# Changing a minibinder against a DUF1488 protein

The target was a DUF1488 domain-containing protein from Oxalobacteraceae, possibly just one domain of the full protein.

Target sequence: MNYSSRLPHLSDDGIAFTVVVDSVARECLITLQALVTLSSFKSEDTDNDMMEIFHAYEPNINGVARRLAAAGVAGNPLVLRPETFSPPRTM

The starting minibinder, 90 residues long: SKELEEALEKLKKAIRKGDLDRMLDSLFAIAYLSANDKNARKKAVKVLKEEKKKLKGEKSKKAKKMIDKAVKYFKGEAENGLIHELENNQ

Modelled complex:
């Protein structure tokens, strides 16, 4: 299967990437704010390269994307936002 | 919303089948769709509690546990995001 031949890449809105579910490729985008949320514990004084943050959390990001795609969540690209990676606010 | 209702129906079906992976898929979708909609999260809690009551027997134990964790998450009582609560703590 050549369903990962396109490498993740930075775009204006975040990092575009692809996951495969049931042999079908699904185009995804993780927003820059979601990446910041993922890195928030470690960011003290660095503006880390967004691609480096993506690679550090890539298994988690891909796992979420695959589940949303398998569940049939709409969107092209499928957009991952900060709230996916943090607990919901009660208020 | 139509998409939320479809996800809730898939969740019900997965719970009734005891299909933990399909339950996870649906729960993630519902979390995604309800992130900015407190009423949608309340509806998800209601559905989860209603379906839990219908489950019987020891083979439903893992599904009930997953439901309990999901209820805490949607009520805003969970300490972590859904991945950590459901996938790392079974």
């Amino acid at each position: 299967m050549n369903y990962s031949s396109r490498l993740p890449h930075l775009s204006d809105d975040g990092i575009a990437f692809t996951v495969v579910v049931d042999s079908v490729a699904r185009e995804c985008l993780i927003t820059l704010q979601a990446l910041v949320t993922l890195s928030s514990f470690k960011s003290e004084d660095t503006d880390n390269d967004m691609m480096e943050i993506f690679h550090a959390y890539e298994p988690n990001i891909n796992g979420v994307a695959r589940r949303l795609a398998a569940a049939g969540v709409a969107g092209n690209p499928l957009v991952l936002r900060p709230e996916t990676f943090s607990p919901p606010r009660t208020m | 919303s139509k998409e939320l209702e479809e996800a809730l129906e898939k969740l019900k079906k997965a719970i009734r089948k005891g299909d933990l992976d399909r339950m996870l898929d649906s729960l993630f979708a519902i979390a995604y769709l309800s992130a900015n909609d407190k009423n949608a999260r309340k509806k998800a809690v209601k559905v989860l509690k209603e379906e839990k009551k219908k489950l019987k027997g020891e083979k439903s134990k893992k599904a009930k546990k997953m439901i309990d964790k999901a209820v805490k998450y949607f009520k805003g009582e969970a300490e972590n995001g859904l991945i950590h609560e459901l996938e790392n703590n079974q």

The site on the target comprised a helical face from P59 to A71, the following G72–A74 loop, a strand at L78 and V79, and the C-terminal stretch from R81 to M91. At the start, binder helix 2 lay against the helical face and reached the strand, helix 1 hydrogen-bonded to the target backbone, and helices 4 and 5 added further contacts. All structures and outcomes here were computed by a structure prediction model, and none was tested experimentally.

## A35R

Binder A35, in a loop, rested against target E83. With arginine there, predicted affinity fell. R35 still touched E83 but also pressed against target R81, and repulsion between the two positive charges probably outweighed any attraction to the glutamate.

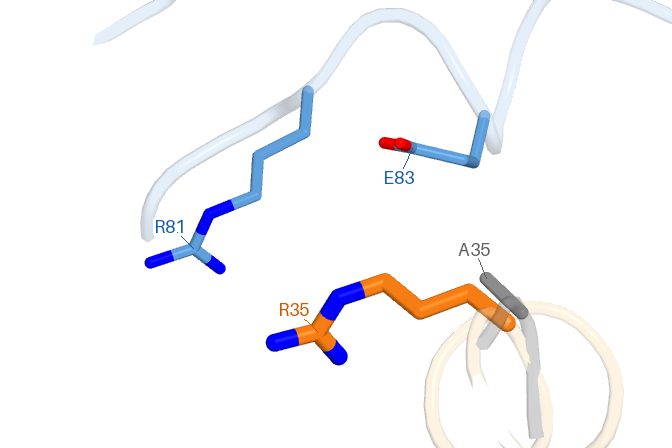
A35R beside target R81 and E83, with the old side chain gray, the new one orange and target residues blue. Each close-up shows one of several predicted models, with close polar atoms joined by dashes; a bond that most other predictions lack is treated as absent in the text.

## A29K

This change put lysine at A29 in helix 2, which grazed target L68, A71 and V73. Predicted affinity decreased. K29 lay along target A71–V73 and hydrogen-bonded to the G72 backbone, but binder E3 and K10 lost their bonds to the backbone of target A74 and A71. That was apparently a poor exchange.

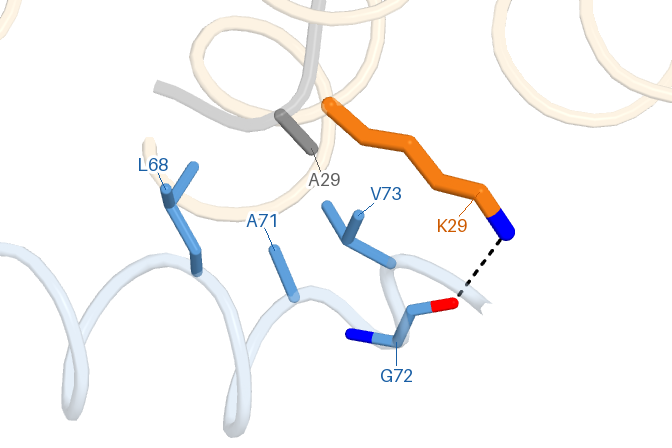
A29K with target L68, A71, G72 and V73.

## F28H

F28, also in helix 2, sat against target V64 and R67. Histidine in its place increased predicted affinity, and this candidate became the parent sequence. H28 retained only the R67 contact. A smaller, more polar ring may suit the charged surroundings of that arginine, though the contacts alone did not explain the gain.

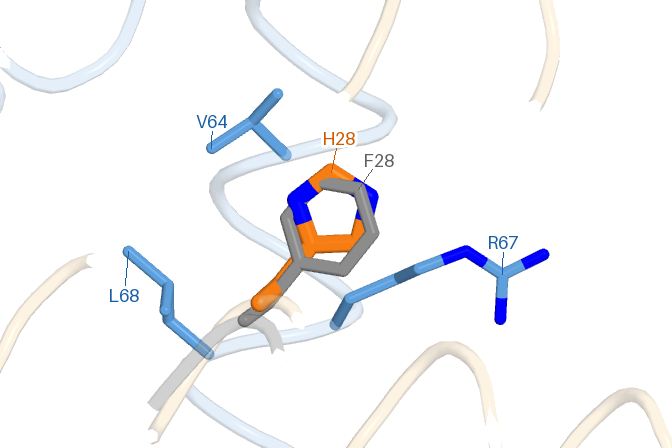
F28H with target V64, R67 and L68.

## E79S

Binder loop residue E79, which brushed target P87, became serine. Predicted affinity was essentially unchanged, so the parent sequence stayed. S79 made the same glancing contact, suggesting that the glutamate contributed little.

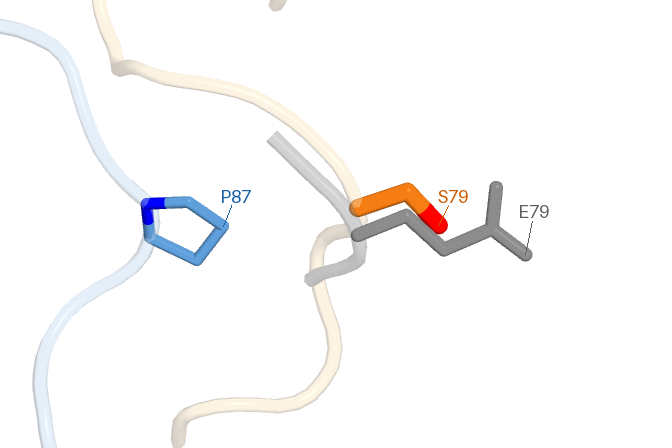
E79S beside target P87.

## L24Y

Tyrosine replaced L24, a helix 2 residue leaning on target R67. Predicted affinity fell sharply, and the binder could no longer be placed with confidence. The space beside R67 may have been too tight for a bulky, rigid ring.

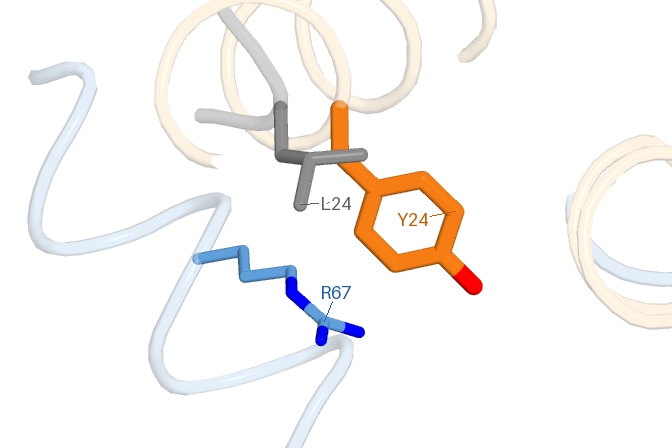
L24Y beside target R67.

## E3R/D21E

This candidate reversed the charge of E3 in helix 1, hydrogen-bonded to the backbone of target A74, and lengthened D21 in helix 2, salt-bridged to target R67. A large decrease in predicted affinity followed. E21 kept the bridge, whereas R3 only skimmed A74. The lost hydrogen bond was a plausible cause, but the two changes were not separated.

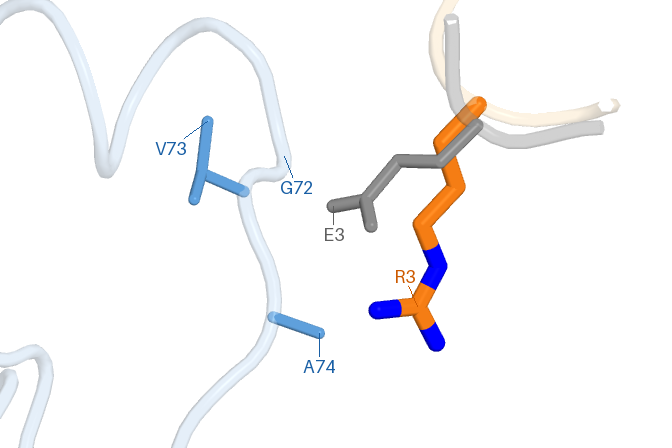
E3R with target G72, V73 and A74.

## E3I

Here E3 alone was changed, trading its hydrogen bond to target A74 for a branched hydrophobic side chain. Predicted affinity fell steeply, with no reliable binding arrangement. Neither isoleucine nor arginine can accept a hydrogen bond as a carboxylate does, which could account for both results at this position.

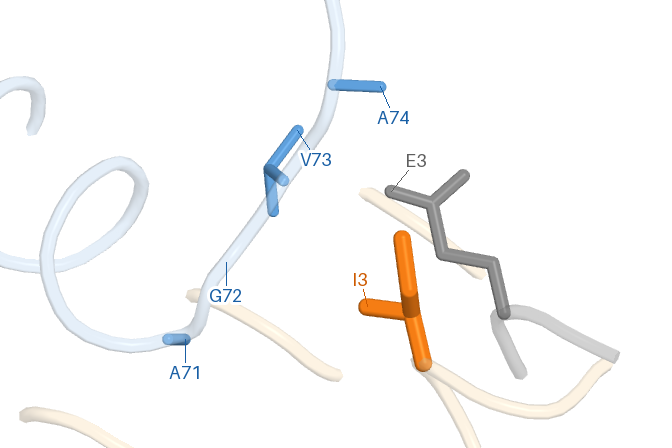
E3I with target A71 through A74.

## D21I

Isoleucine next took the place of D21, one of three binder acids paired with target R67. The decrease in predicted affinity was large, and the model settled on no convincing complex. Removing a countercharge from the arginine was the likely cost.

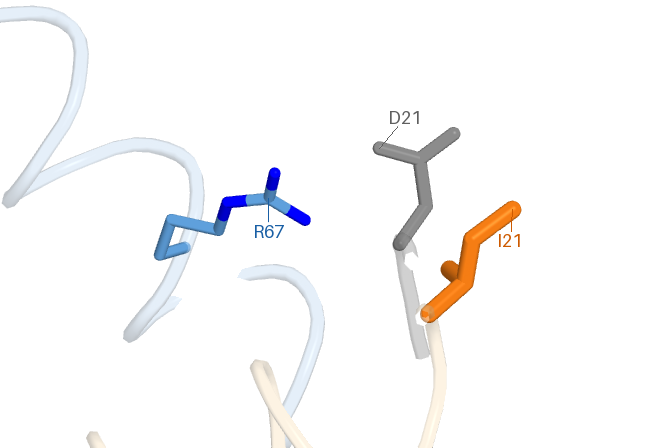
D21I beside target R67.

## D21Q/D25G

Both helix 2 aspartates formed salt bridges with target R67, and this candidate neutralized them together. Predicted affinity fell far below that of the parent sequence, and the binder's placement became uncertain. Lost charge pairing probably mattered, and glycine may also have loosened the helix, but the share of each change was unknown.

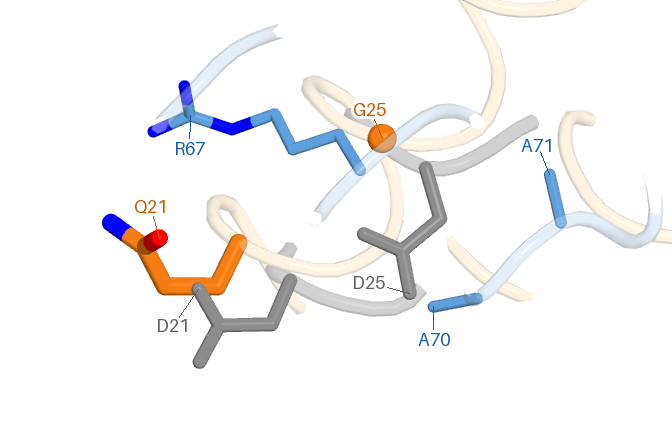
D21Q/D25G with target R67, A70 and A71.

## H84Q

H84 in helix 5 made marginal contact with target N60. With glutamine, predicted affinity held about level, and the parent sequence was retained. Q84 had no consistent target partner, so the histidine's light touch seemed dispensable.

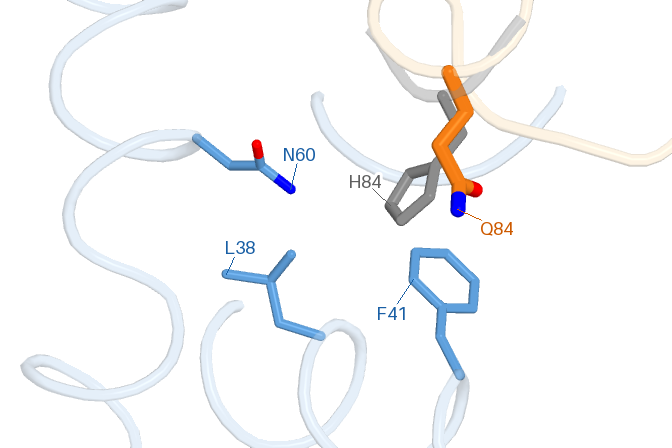
H84Q with target L38, F41 and N60.

## G76K

Lysine was introduced at G76, a binder loop residue with no lasting target contact. Predicted affinity decreased greatly, and no trustworthy complex emerged. No lost G76 contact could explain this. Glycine allows backbone angles that other residues resist, and the loop may have needed them.

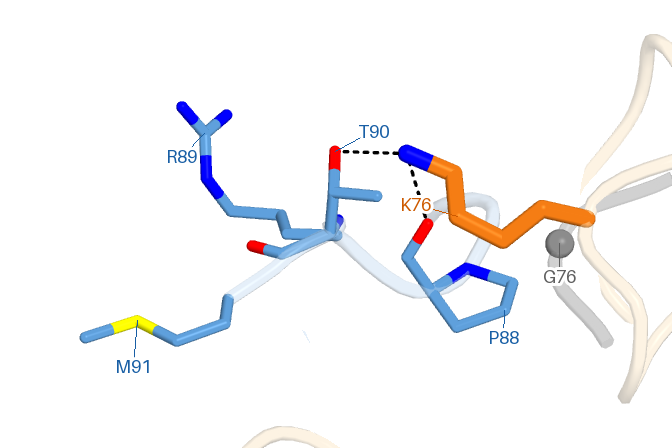
G76K with target P88 through M91.

## K38M/E87K

K38 in helix 3 lay against target T90 and M91, while E87 in helix 5 touched and salt-bridged target R67. When they became methionine and lysine, predicted affinity fell heavily. M38 kept only M91, K87 had no stable contact, and binder D21 also lost its bridge to R67. Charge reversal beside the arginine was the likelier culprit, although neither change was tested alone.

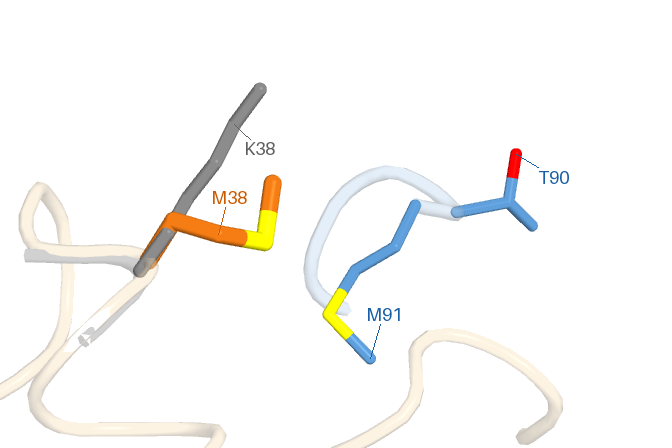
K38M with target T90 and M91.

## N80D

Binder loop residue N80, in faint contact with target F41, S86 and P87, became aspartate. Predicted affinity barely moved, and the change was not kept. D80 grazed only P87, and binder I83 lost its packing against target N60, apparently at little net cost.

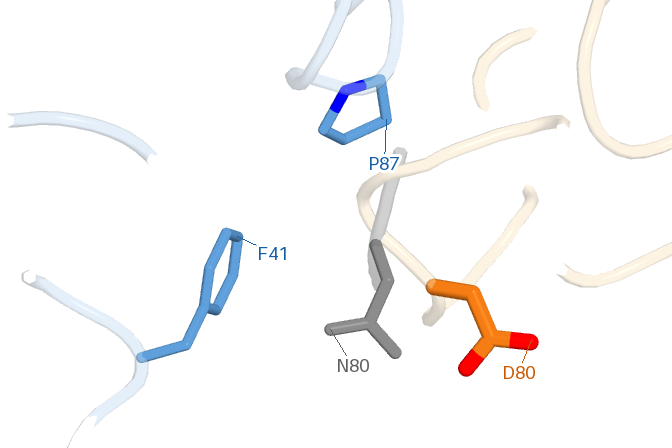
N80D with target F41 and P87.

## E87L

Leucine at E87 offered a side chain that could pack against target R67 but could not pair with its charge. Predicted affinity decreased sharply, leaving the binding mode unresolved. Together with the candidate containing E87K, this suggested that the position needed its negative charge.

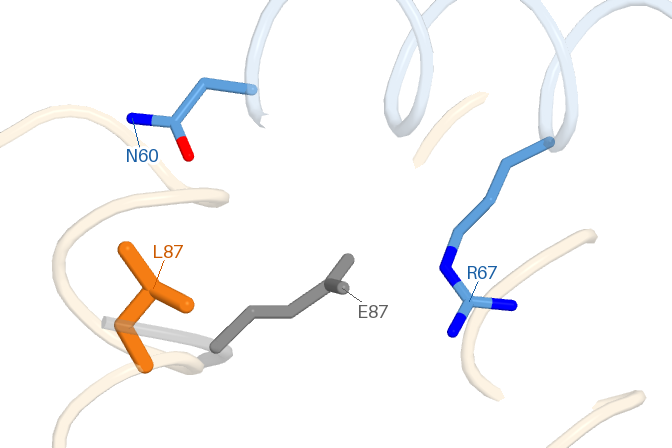
E87L laid onto the earlier design's pose, with target N60 and R67.

## G81S/H84Q

Binder loop residue G81 skimmed target F85, S86 and P87, and H84 lightly touched target N60. With serine and glutamine in these places, predicted affinity rose, and both joined F28H in the parent sequence.

S81 settled against F85 and S86, while Q84 just reached target F41. Binder A78 gained packing with target P88 as binder R41 lost it, and binder I83 exchanged target N60 for F85. Since H84Q alone had been neutral, the serine's fuller contact probably drove the gain, though the pair may have cooperated.

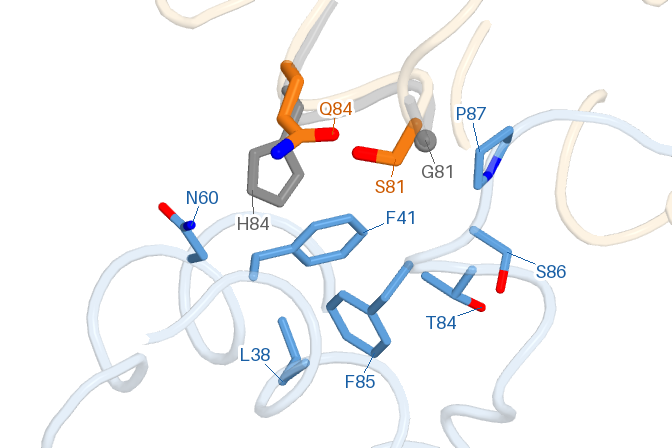
G81S/H84Q with target F41, N60 and T84 through P87.

## G76W

In the new parent sequence, G76 lay just within reach of target P88, R89 and T90. Tryptophan there brought a steep fall in predicted affinity and no dependable placement. As with lysine, the added side chain may have strained or crowded the loop.

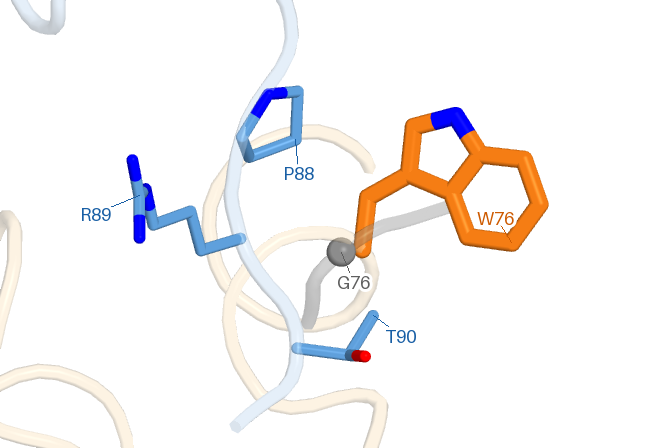
G76W laid onto the earlier design's pose, with target P88, R89 and T90.

## Y73E/E77Q

Y73 in helix 4 rested on target P88, which binder loop residue E77 also brushed. They became glutamate and glutamine, and predicted affinity decreased by a wide margin. The complex was too uncertain to interpret. Aromatic rings pack well on proline, so losing the tyrosine was a reasonable explanation, but E77Q could not be excluded.

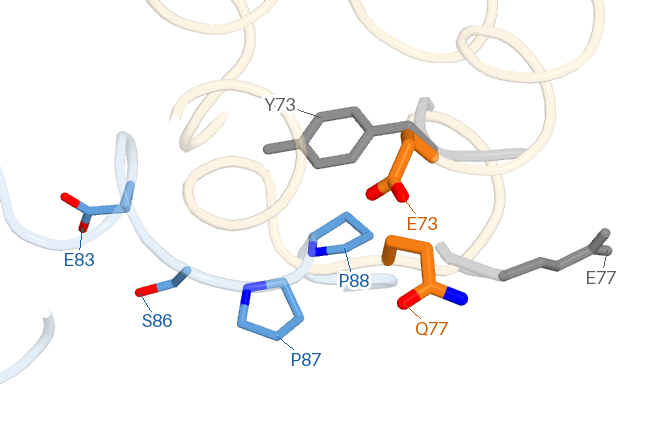
Y73E/E77Q laid onto the earlier design's pose, with target E83, S86, P87 and P88.

## D21G

This change removed the D21 side chain that bridged to target R67. Predicted affinity fell. G21 hardly reached the arginine, so the missing salt bridge was again the probable cause. The penalty was milder than isoleucine's, though against a different parent sequence.

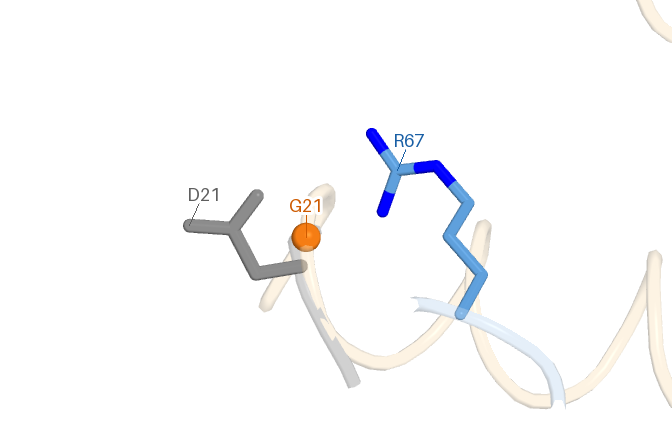
D21G beside target R67.

## I83F

Binder I83 in helix 5, packed against target V64 and F85, became phenylalanine. Predicted affinity increased, and the change was kept. F83 covered target N60, G63 and V64, and its ring probably fitted the shallow patch that glycine left on the helix. Elsewhere, binder N36 gained a hydrogen bond to target E83, and binder R41 replaced A78 against target P88.

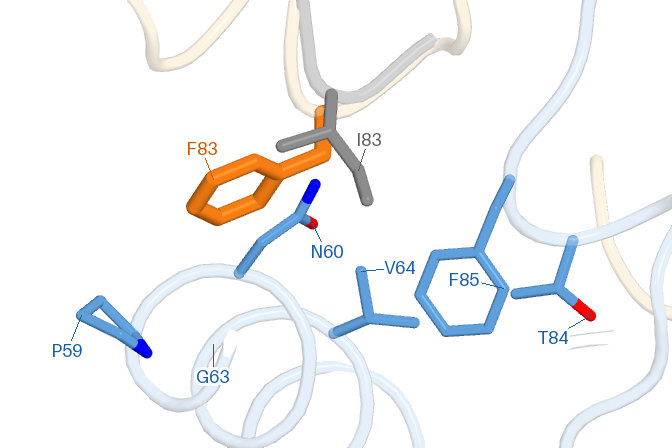
I83F with target N60, G63, V64 and F85.

## F28H/G81S/I83F/H84Q together

The best design carried these four changes. Its predicted affinity had risen far above that of the start, and its interface was modelled with confidence.

Final sequence: SKELEEALEKLKKAIRKGDLDRMLDSLHAIAYLSANDKNARKKAVKVLKEEKKKLKGEKSKKAKKMIDKAVKYFKGEAENSLFQELENNQ

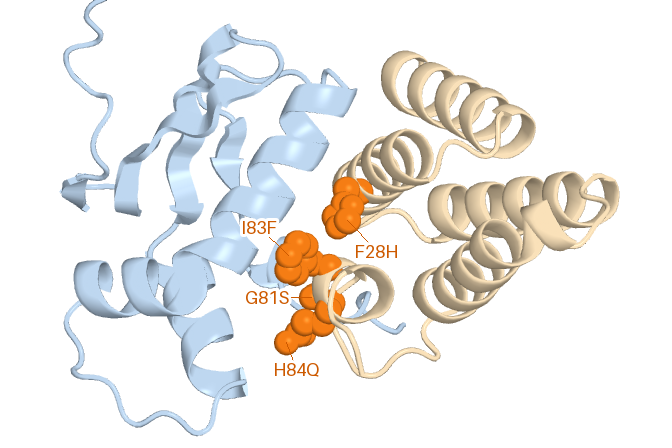
The final complex, target pale blue and binder pale orange, with side chains that differ from the start as orange spheres.

## What the predictions favored

Above all, the predictions favored a binder that surrounded target R67, with acids at 21, 25 and 87, leucine at 24 and histidine at 28. They also favored glutamate at binder position 3 for the backbone of target A74, glycine at 76, serine at 81 against target F85 and S86, and phenylalanine at 83 over target G63. Binder Y73 on target P88 looked worth keeping, though it and D25 were changed only in pairs. Binder K10 and Y32 kept their hydrogen bonds to the target backbone in the final design but were never varied.

The changes to avoid were those that neutralized or reversed the acids around R67, added bulk at binder positions 24 or 76, put a positive charge beside target R81, or displaced the hydrogen bonds from helix 1.